# A nanobody against a bacterial HEPN domain protein

The surface covered by the binder, on a bacterial HEPN domain protein, joined a helical face rich in hydrophobic side chains to a short strand and its flanking loops. The starting nanobody met it with its complementarity-determining regions (CDRs) and neighbouring framework.

Target sequence: MQNNKEIVLEWIKRADNDELNIVSILKHKDGEPSLTCFLSQQMAEKYLKALLIFYENNYPRIHSLIKLLTLISKYSPDILKEIEEEIILIEPYYIETRYSEDILAESFSWEMAEKAYESAKRIKNLVLEKLK

Starting nanobody: QVQLQESGGGLVQPGGSLRLSCIASGRTLNKYAIGWFRQVPGKERTFVSGIAWLPGLTYYVNSVKGRFTISRDRAKNTVYLQMNSLKPEDTAVYYCAAEDLLTGQEYWGQGTQVTVSS

This is the structural model for those sequences.
């Protein structure tokens, strides 16, 4: 029980570090929008892992937000519906789980990066609410 | 639940162009990735290009990058594949496919023939 709380806080800290990088890139526009999109997916993934660990002492090596939410739904049955659009928007940005190395993703924009971050923030806020 | 109808195939000389269309009917497409696969007789279908509908993120197999362009028209629920600088090895039946990103369920069109010959 005490170990779960410390592990939850560690995952939140790692997700907050992703957010710091996202905010810096968006403020300066001196990185790539693709990195911001990827970091937004990573931020959401880490917040959802923290929530799963909070509910149970188990954090599988899963990168799919949809699969993580399926596991979390045992404890929060409506969670998928609460953030469905956010998940649909940012799930594709974890490219390595979707396609082989012969397939290249394109058309990243700063608009996509901004929306990805807004979606990750909504997921963060939902997770923090559930952790109360 | 999604029905797909392809069009735009035909016969074209090497170096020519064709534009394929895929009209998707049904409910909102937000949860789908929609794209194109192609098949040469006696071989498996292979991925060509796709677009995640909601964000608009596009994907290409390396062999068509720079020659093919995928796009969407949200008002018409249509995905286009603009094929330029066509080569004989692009000859295949082209299939439109949609994947439900939440469930992994796949839906397929009937295919349209593209033939590139001198």
């Amino acid at each position: 029980m005490q170990n779960n709380k410390e592990i939850v806080l560690e995952w939140i800290k790692r997700a907050d570090n992703d957010e710091l990088n996202i905010v810096s890139i968006l403020k300066h526009k001196d990185g790539e929008p693709s990195l911001t999109c990827f970091l937004s997916q990573q931020m959401a993934e880490k917040y959802l892992k923290a929530l799963l660990i909070f509910y149970e002492n188990n954090y599988p090596r899963i990168h799919s937000l949809i699969k993580l939410l399926t596991l979390i739904s045992k404890y929060s049955p409506d969670i998928l519906k609460e953030i469905e659009e956010e998940i649909i928007l940012i799930e594709p940005y974890y490219i390595e789980t979707r396609y082989s190395e012969d397939i290249l993703a394109e058309s990243f924009s700063w608009e996509m990066a901004e929306k990805a971050y807004e979606s990750a923030k909504r997921i963060k806020n939902l997770v923090l609410e559930k952790l109360k | 639940q999604v029905q797909l109808q392809e069009s735009g195939g035909g016969l074209v000389q090497p170096g020519g162009s064709l534009r394929l269309s895929c009209i998707a009917s049904g409910r909102t497409l937000n949860k789908y990735a929609i794209g194109w696969f192609r098949q040469v007789p006696g071989k498996e279908r292979t991925f060509v290009s796709g677009i995640a509908w909601l964000p608009g993120l596009t994907y290409y197999v390396n062999s068509v990058k720079g020659r093919f362009t995928i796009s969407r028209d949200r008002a018409k629920n249509t995905v286009y594949l603009q094929m330029n600088s066509l080569k004989p090895e692009d000859t295949a039946v082209y299939y439109c496919a949609a994947e439900d990103l939440l469930t992994g369920q796949e839906y397929w069109g009937q295919g349209t023939q593209v033939t590139v010959s001198s």

Residues are numbered sequentially along each chain, not by an antibody scheme. All structures and changes in binding were computed, and none was checked by experiment. Each round edited the parent, the best design up to that point.

## Round 1: L57N/T58L/L102F

With L57N/T58L/L102F, predicted binding was sharply reduced, and no reliable complex emerged. In the parent, CDR2 Leu57 lay against target Tyr93, Ala105 and Phe108, while Thr58 hydrogen-bonded to target Glu106 and Ser107. CDR3 Leu102 covered target Ile66, Glu84 and Ile88. Any of these sites could have caused the loss, and the parent was kept.

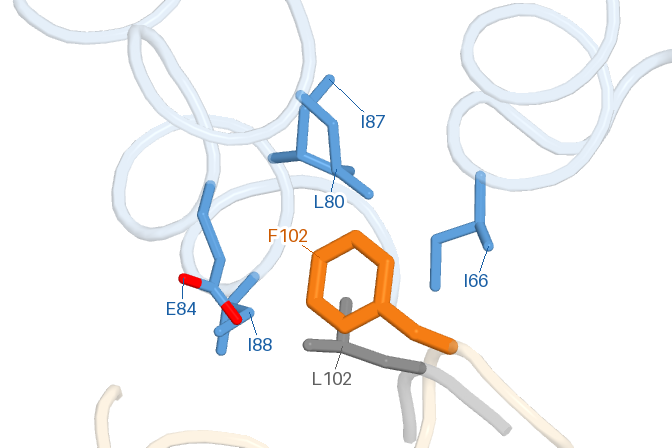
L102F beside target Ile66, Glu84 and Ile88, with the old side chain gray, the new one orange and target residues blue. Only one of the repeated predictions is pictured each time, with dashes for its possible hydrogen bonds; only those that persist from model to model count as bonds in the text.

## Round 2: T58I

T58I alone was predicted to be neutral and was not adopted. Isoleucine preserved the backbone-to-backbone hydrogen bond with target Glu106 but exchanged threonine's other hydrogen bonds for packing against Ser107. Both residues are β-branched and suit an extended backbone, which may explain why the hydroxyl was dispensable.

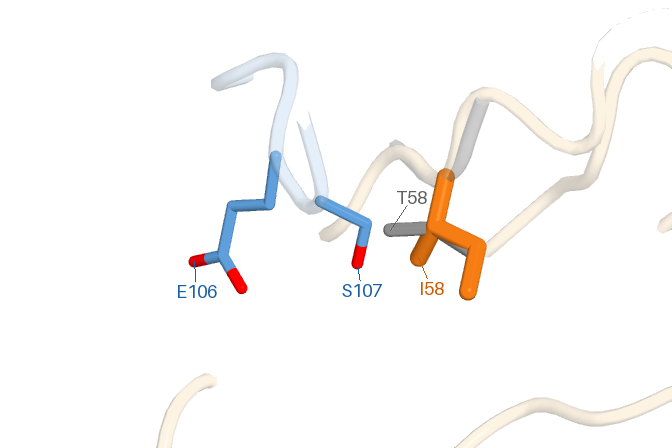
T58I beside target Glu106 and Ser107.

## Round 3: G56F/L57T/E99G

The G56F/L57T/E99G variant underperformed badly in silico and could not be placed with confidence. Binder Gly56 had only grazed target Ser107 and Met112, and a phenyl ring may not have fitted there. The other edits shortened Leu57 and removed the salt bridge from CDR3 Glu99 to target Arg98. Their effects could not be separated, and all were dropped.

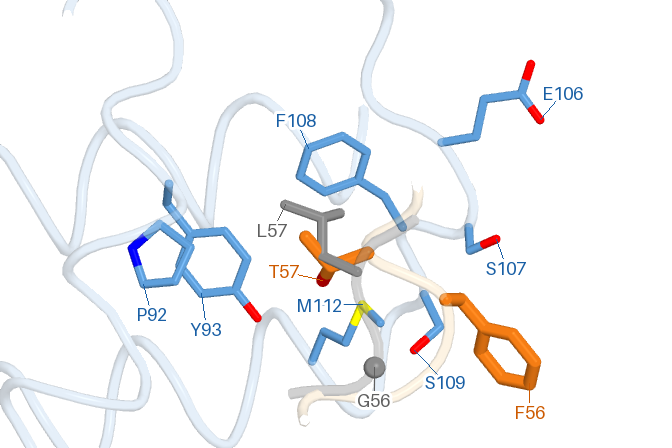
G56F and L57T laid onto the parent's pose, near target Tyr93, Ser107, Phe108 and Met112.

## Round 4: K31I

K31I was predicted to be strongly deleterious and was discarded. CDR1 Lys31 had rested on target Ile88, but the variant's position on the target was uncertain. That contact does not explain the result, since isoleucine would seem a natural partner for Ile88. Lysine's reach, flexibility or charge may have mattered.

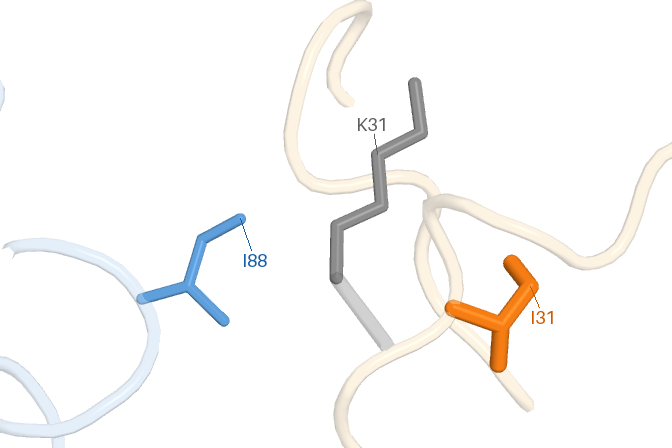
K31I laid onto the parent's pose, beside target Ile88.

## Round 5: A52V/L54R/T58K

A52V/L54R/T58K was expected to be a much weaker binder, with no dependable binding mode. In CDR2, Ala52 had touched target Pro92, and Leu54 had covered target Ile88 and Leu89. The edits added bulk at the first site, charge at the second and another charge beside the target strand. Arginine may have suited its hydrophobic neighbours poorly, but it was not tested alone. The parent stood.

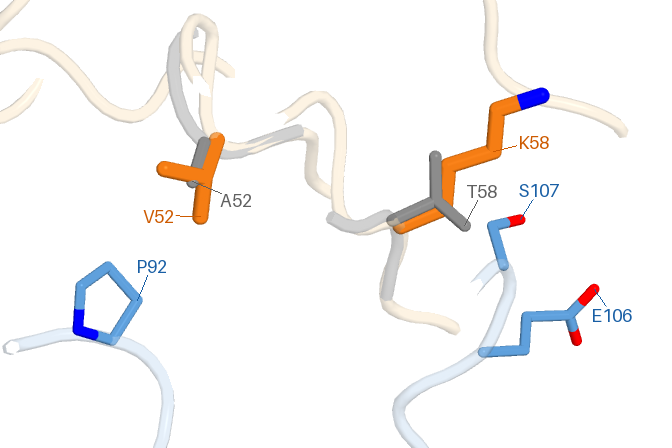
A52V and T58K near target Pro92, Glu106 and Ser107.

## Round 6: T58I/E99R/L101I

T58I/E99R/L101I improved predicted binding and became the parent. Binder Ile58 behaved as in round 2. In CDR3, Leu101 had only brushed target Ile66, whereas Ile101 settled against target Ile88 and Glu91. Arg99 gave up the salt bridge to target Arg98 without finding a steady partner, and binder Leu102 left target Ile66.

Because T58I had been neutral alone, the gain plausibly arose in CDR3, perhaps through closer packing on the helix. Neither CDR3 edit was isolated.

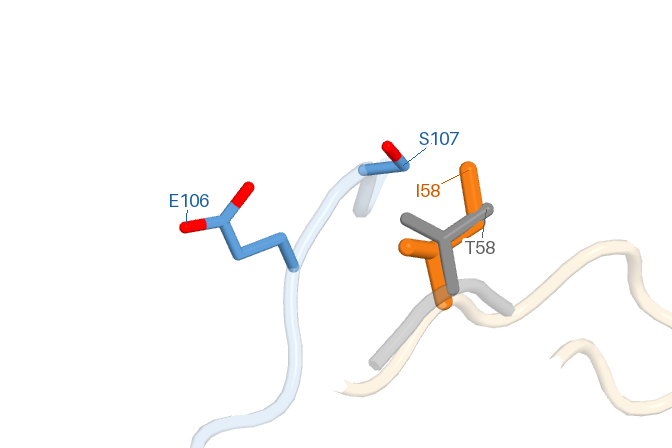
T58I with target Glu106 and Ser107.

## Round 7: Y59D/L102Y

Predicted binding fell steeply with Y59D/L102Y, which yielded no trustworthy complex and was set aside. CDR2 Tyr59 had hydrogen-bonded to the backbone of target Pro92 while lying on Ile103 and Ala105. Aspartate has neither that reach nor that nonpolar surface. Tyrosine at binder position 102 may also have crowded target Glu84 and Ile88.

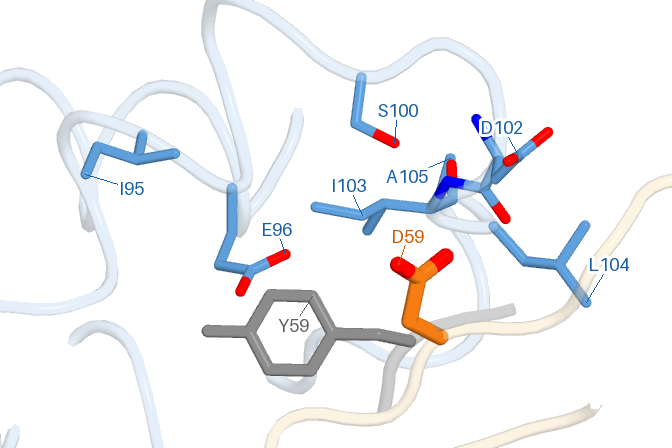
Y59D near target Ile95, Ile103 and Ala105.

## Round 8: L57H/L102K

The pair L57H/L102K was predicted to be highly deleterious, leaving the binding mode unresolved. In this parent, Leu57 nestled among target Pro92, Tyr93, Ala105, Phe108 and Met112, and Leu102 lay on target Glu84 and Ile88. Both replacements were more polar and probably costlier to bury, even though lysine could in principle have paired with Glu84. Neither was retained.

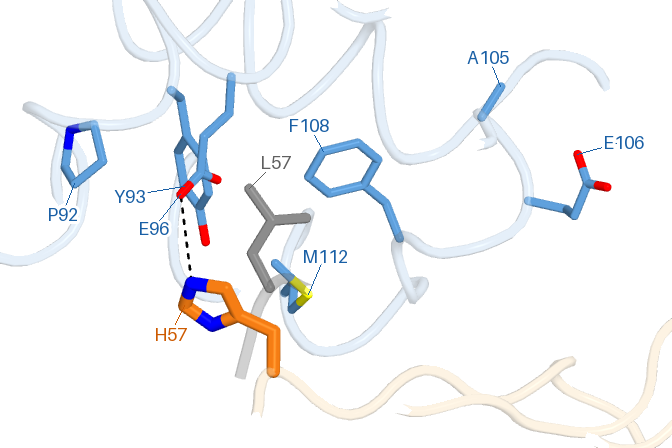
L57H among target Pro92, Tyr93, Ala105, Phe108 and Met112.

## Round 9: A52V/R99M

A52V/R99M underperformed the parent in silico and was dropped. Binder Val52 still touched target Pro92, and Met99, like arginine, had no steady partner. Binder Leu102 regained target Ile66, but Leu57 lost Pro92 and Ala105, and framework Lys65 lost target Leu104. The larger valine may have nudged CDR2 out of place, although R99M could also have contributed.

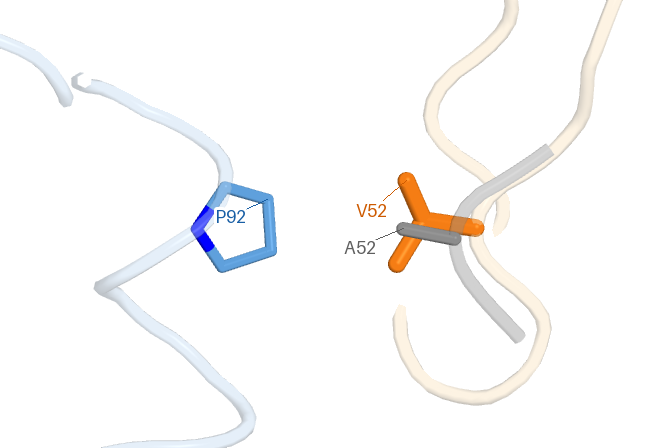
A52V beside target Pro92.

## Round 10: P55I/L57R/R99S

A far weaker binder was expected from P55I/L57R/R99S, for which no convincing complex was obtained. CDR2 Pro55 had skimmed the target around Leu89 and Pro92, and its ring may have shaped the loop. L57R introduced a charge at a largely nonpolar patch, while R99S changed a residue with no steady contact. The CDR2 edits were the likelier causes, and the parent was kept.

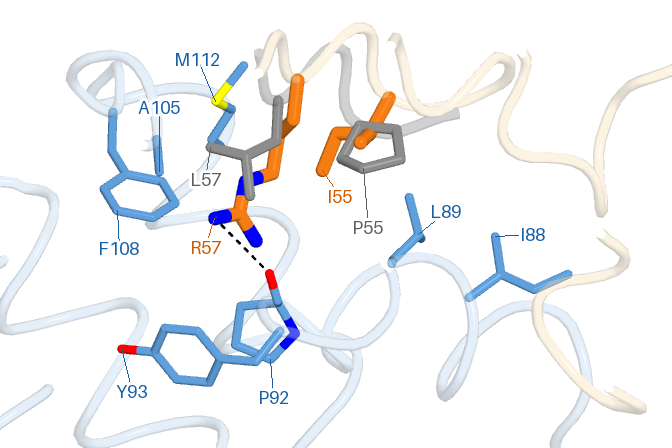
P55I and L57R near target Leu89, Pro92, Tyr93 and Phe108.

## Round 11: G56L/L102I

G56L/L102I greatly reduced predicted binding and was rejected, its placement being unreliable. Binder Gly56 had made only glancing contact with target Ser107. As in round 3, a side chain there may have caused crowding or disfavored a turn accessible to glycine. Isoleucine at binder position 102 kept the hydrophobicity facing target Glu84 and Ile88 but changed the branching, so it too remained a possible cause.

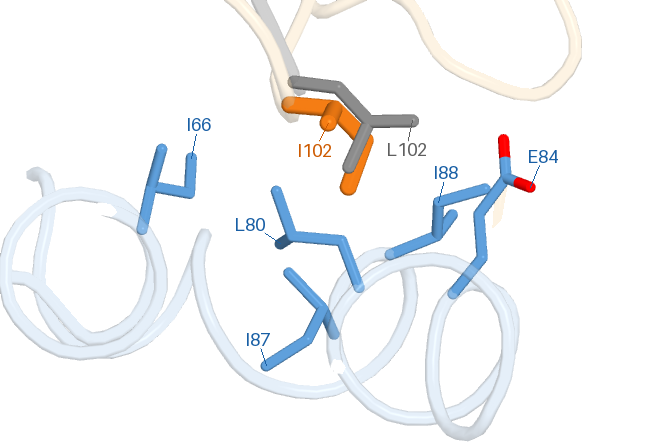
L102I near target Glu84, Ile87 and Ile88.

## Round 12: L57N

On its own, L57N underperformed by a wide margin in silico, with no credible docking arrangement, and was discarded. Asparagine is near leucine in size, but its amide is a poor partner for the patch around target Tyr93, Phe108 and Met112. This suggested a need for hydrophobic bulk, consistent with the predicted losses in variants carrying threonine, histidine or arginine here.

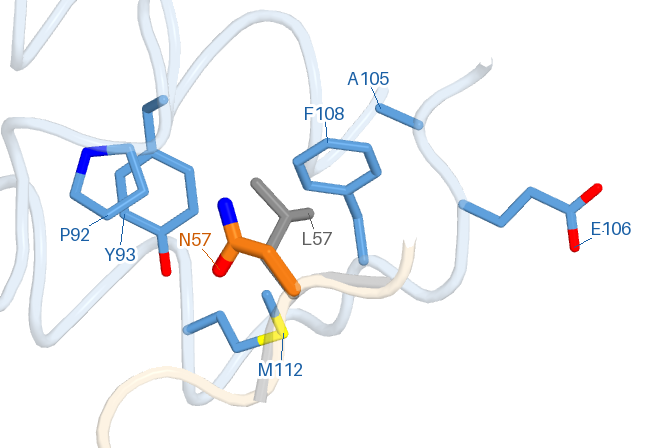
L57N among target Tyr93, Ala105, Phe108 and Met112.

## Round 13: T28S/A33I

The T28S/A33I variant outperformed the parent in silico and replaced it. Neither CDR1 position touched the target steadily before or after, so the contacts do not explain the gain. Ile33 might have supported the binding loops from within the nanobody, but it was not tested apart from Ser28.

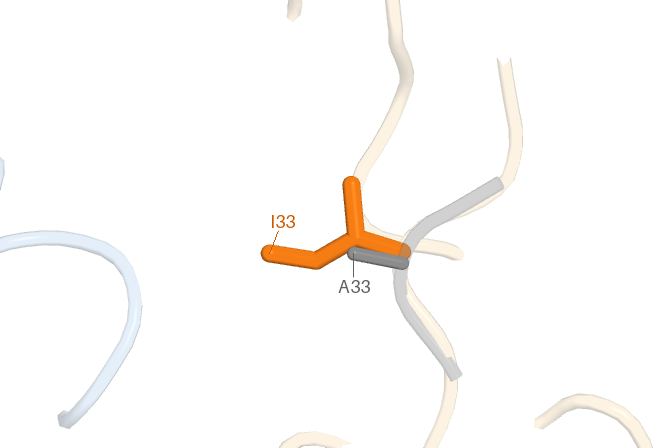
A33I, with no target residue close enough to be drawn.

## Round 14: I58E/R99S/I101Y

I58E/R99S/I101Y was predicted to be deleterious and was not kept. Binder Glu58 retained the backbone bond to target Glu106 and added a hydrogen bond to Ser107. Ser99 removed a positive charge that in this parent lay near target Arg98. Tyr101 stayed on target Ile88 but traded Glu91 for Pro92.

Elsewhere, framework Phe37 and Phe47 lost target Tyr99, and binder Leu102 lost target Glu84. This lost packing may have outweighed the apparent polar gains.

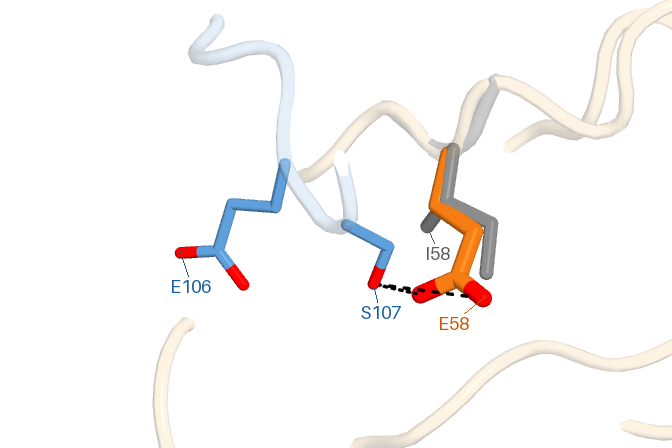
I58E beside target Glu106 and Ser107.

## Round 15: L54A

L54A was expected to be a stronger binder and was carried forward. Binder Leu54 had pressed on target Ile88 and Leu89, whereas alanine only grazed them. Less contact does not itself explain the gain, but the smaller side chain may have let CDR2 sit more comfortably against the helix.

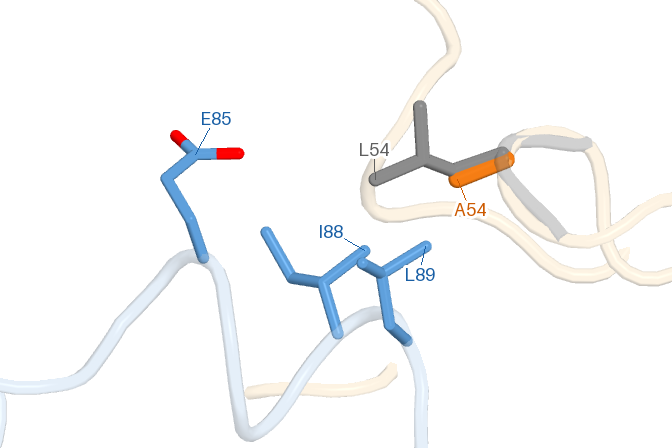
L54A near target Glu85, Ile88 and Leu89.

## Round 16: A54G/Q105E

With A54G/Q105E, predicted binding was greatly reduced, and the parent was retained. Binder Gly54 lost alanine's light contact with target Ile88 and Leu89, while CDR3 position 105 had no steady partner as either residue. Binder Ile101 gained target Ile88, but framework Phe37 lost target Tyr99 and Asn62 lost target Leu104. Glycine may have loosened CDR2, although the added negative charge could also have been responsible.

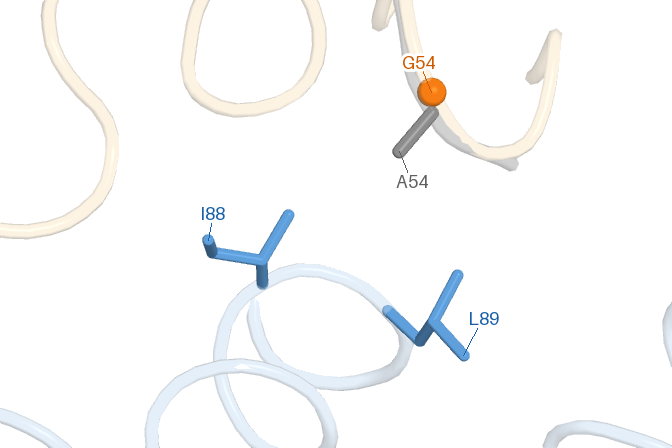
A54G near target Ile88 and Leu89.

## The resulting design

The best design came from round 15 and carried T28S/A33I/L54A/T58I/E99R/L101I. It was expected to be a much stronger binder than the starting nanobody, and its interface was modelled with confidence.

Final nanobody: QVQLQESGGGLVQPGGSLRLSCIASGRSLNKYIIGWFRQVPGKERTFVSGIAWAPGLIYYVNSVKGRFTISRDRAKNTVYLQMNSLKPEDTAVYYCAARDILTGQEYWGQGTQVTVSS

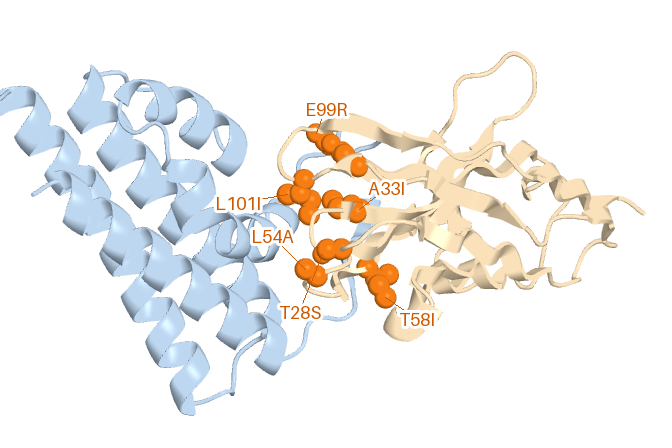
The final complex, with the target pale blue, the binder pale orange and side chains that differ from the start as orange spheres.

## What the target wants from a binder

The predictions favored a hydrophobic CDR2 held against the target strand by backbone hydrogen bonds. Binder Leu57 covered the patch formed by target Pro92, Tyr93, Ala105, Phe108 and Met112, and Tyr59 combined packing with a bond to the Pro92 backbone. Binder Ile58, Tyr60 and Asn62 paired with the backbone of target Glu106, Leu104 and Asp102, respectively, with threonine serving about as well at 58. In the unedited framework, Lys65 formed a salt bridge with target Glu106, while Phe37 and Phe47 lay on target Tyr99.

On the helical face, the favored binder set Lys31 on target Ile88, Ile101 on Glu91 and Pro92, and Leu102 on Glu84, Ile87 and Ile88. Alanine was preferred to leucine at binder position 54, and the salt bridge to target Arg98 could be given up.

The predictions argued most directly against asparagine at binder position 57 and isoleucine at 31. Combined edits also cautioned, less conclusively, against enlarging Ala52 or Gly56, placing glycine or arginine at 54, and replacing Pro55, Tyr59 or Leu102.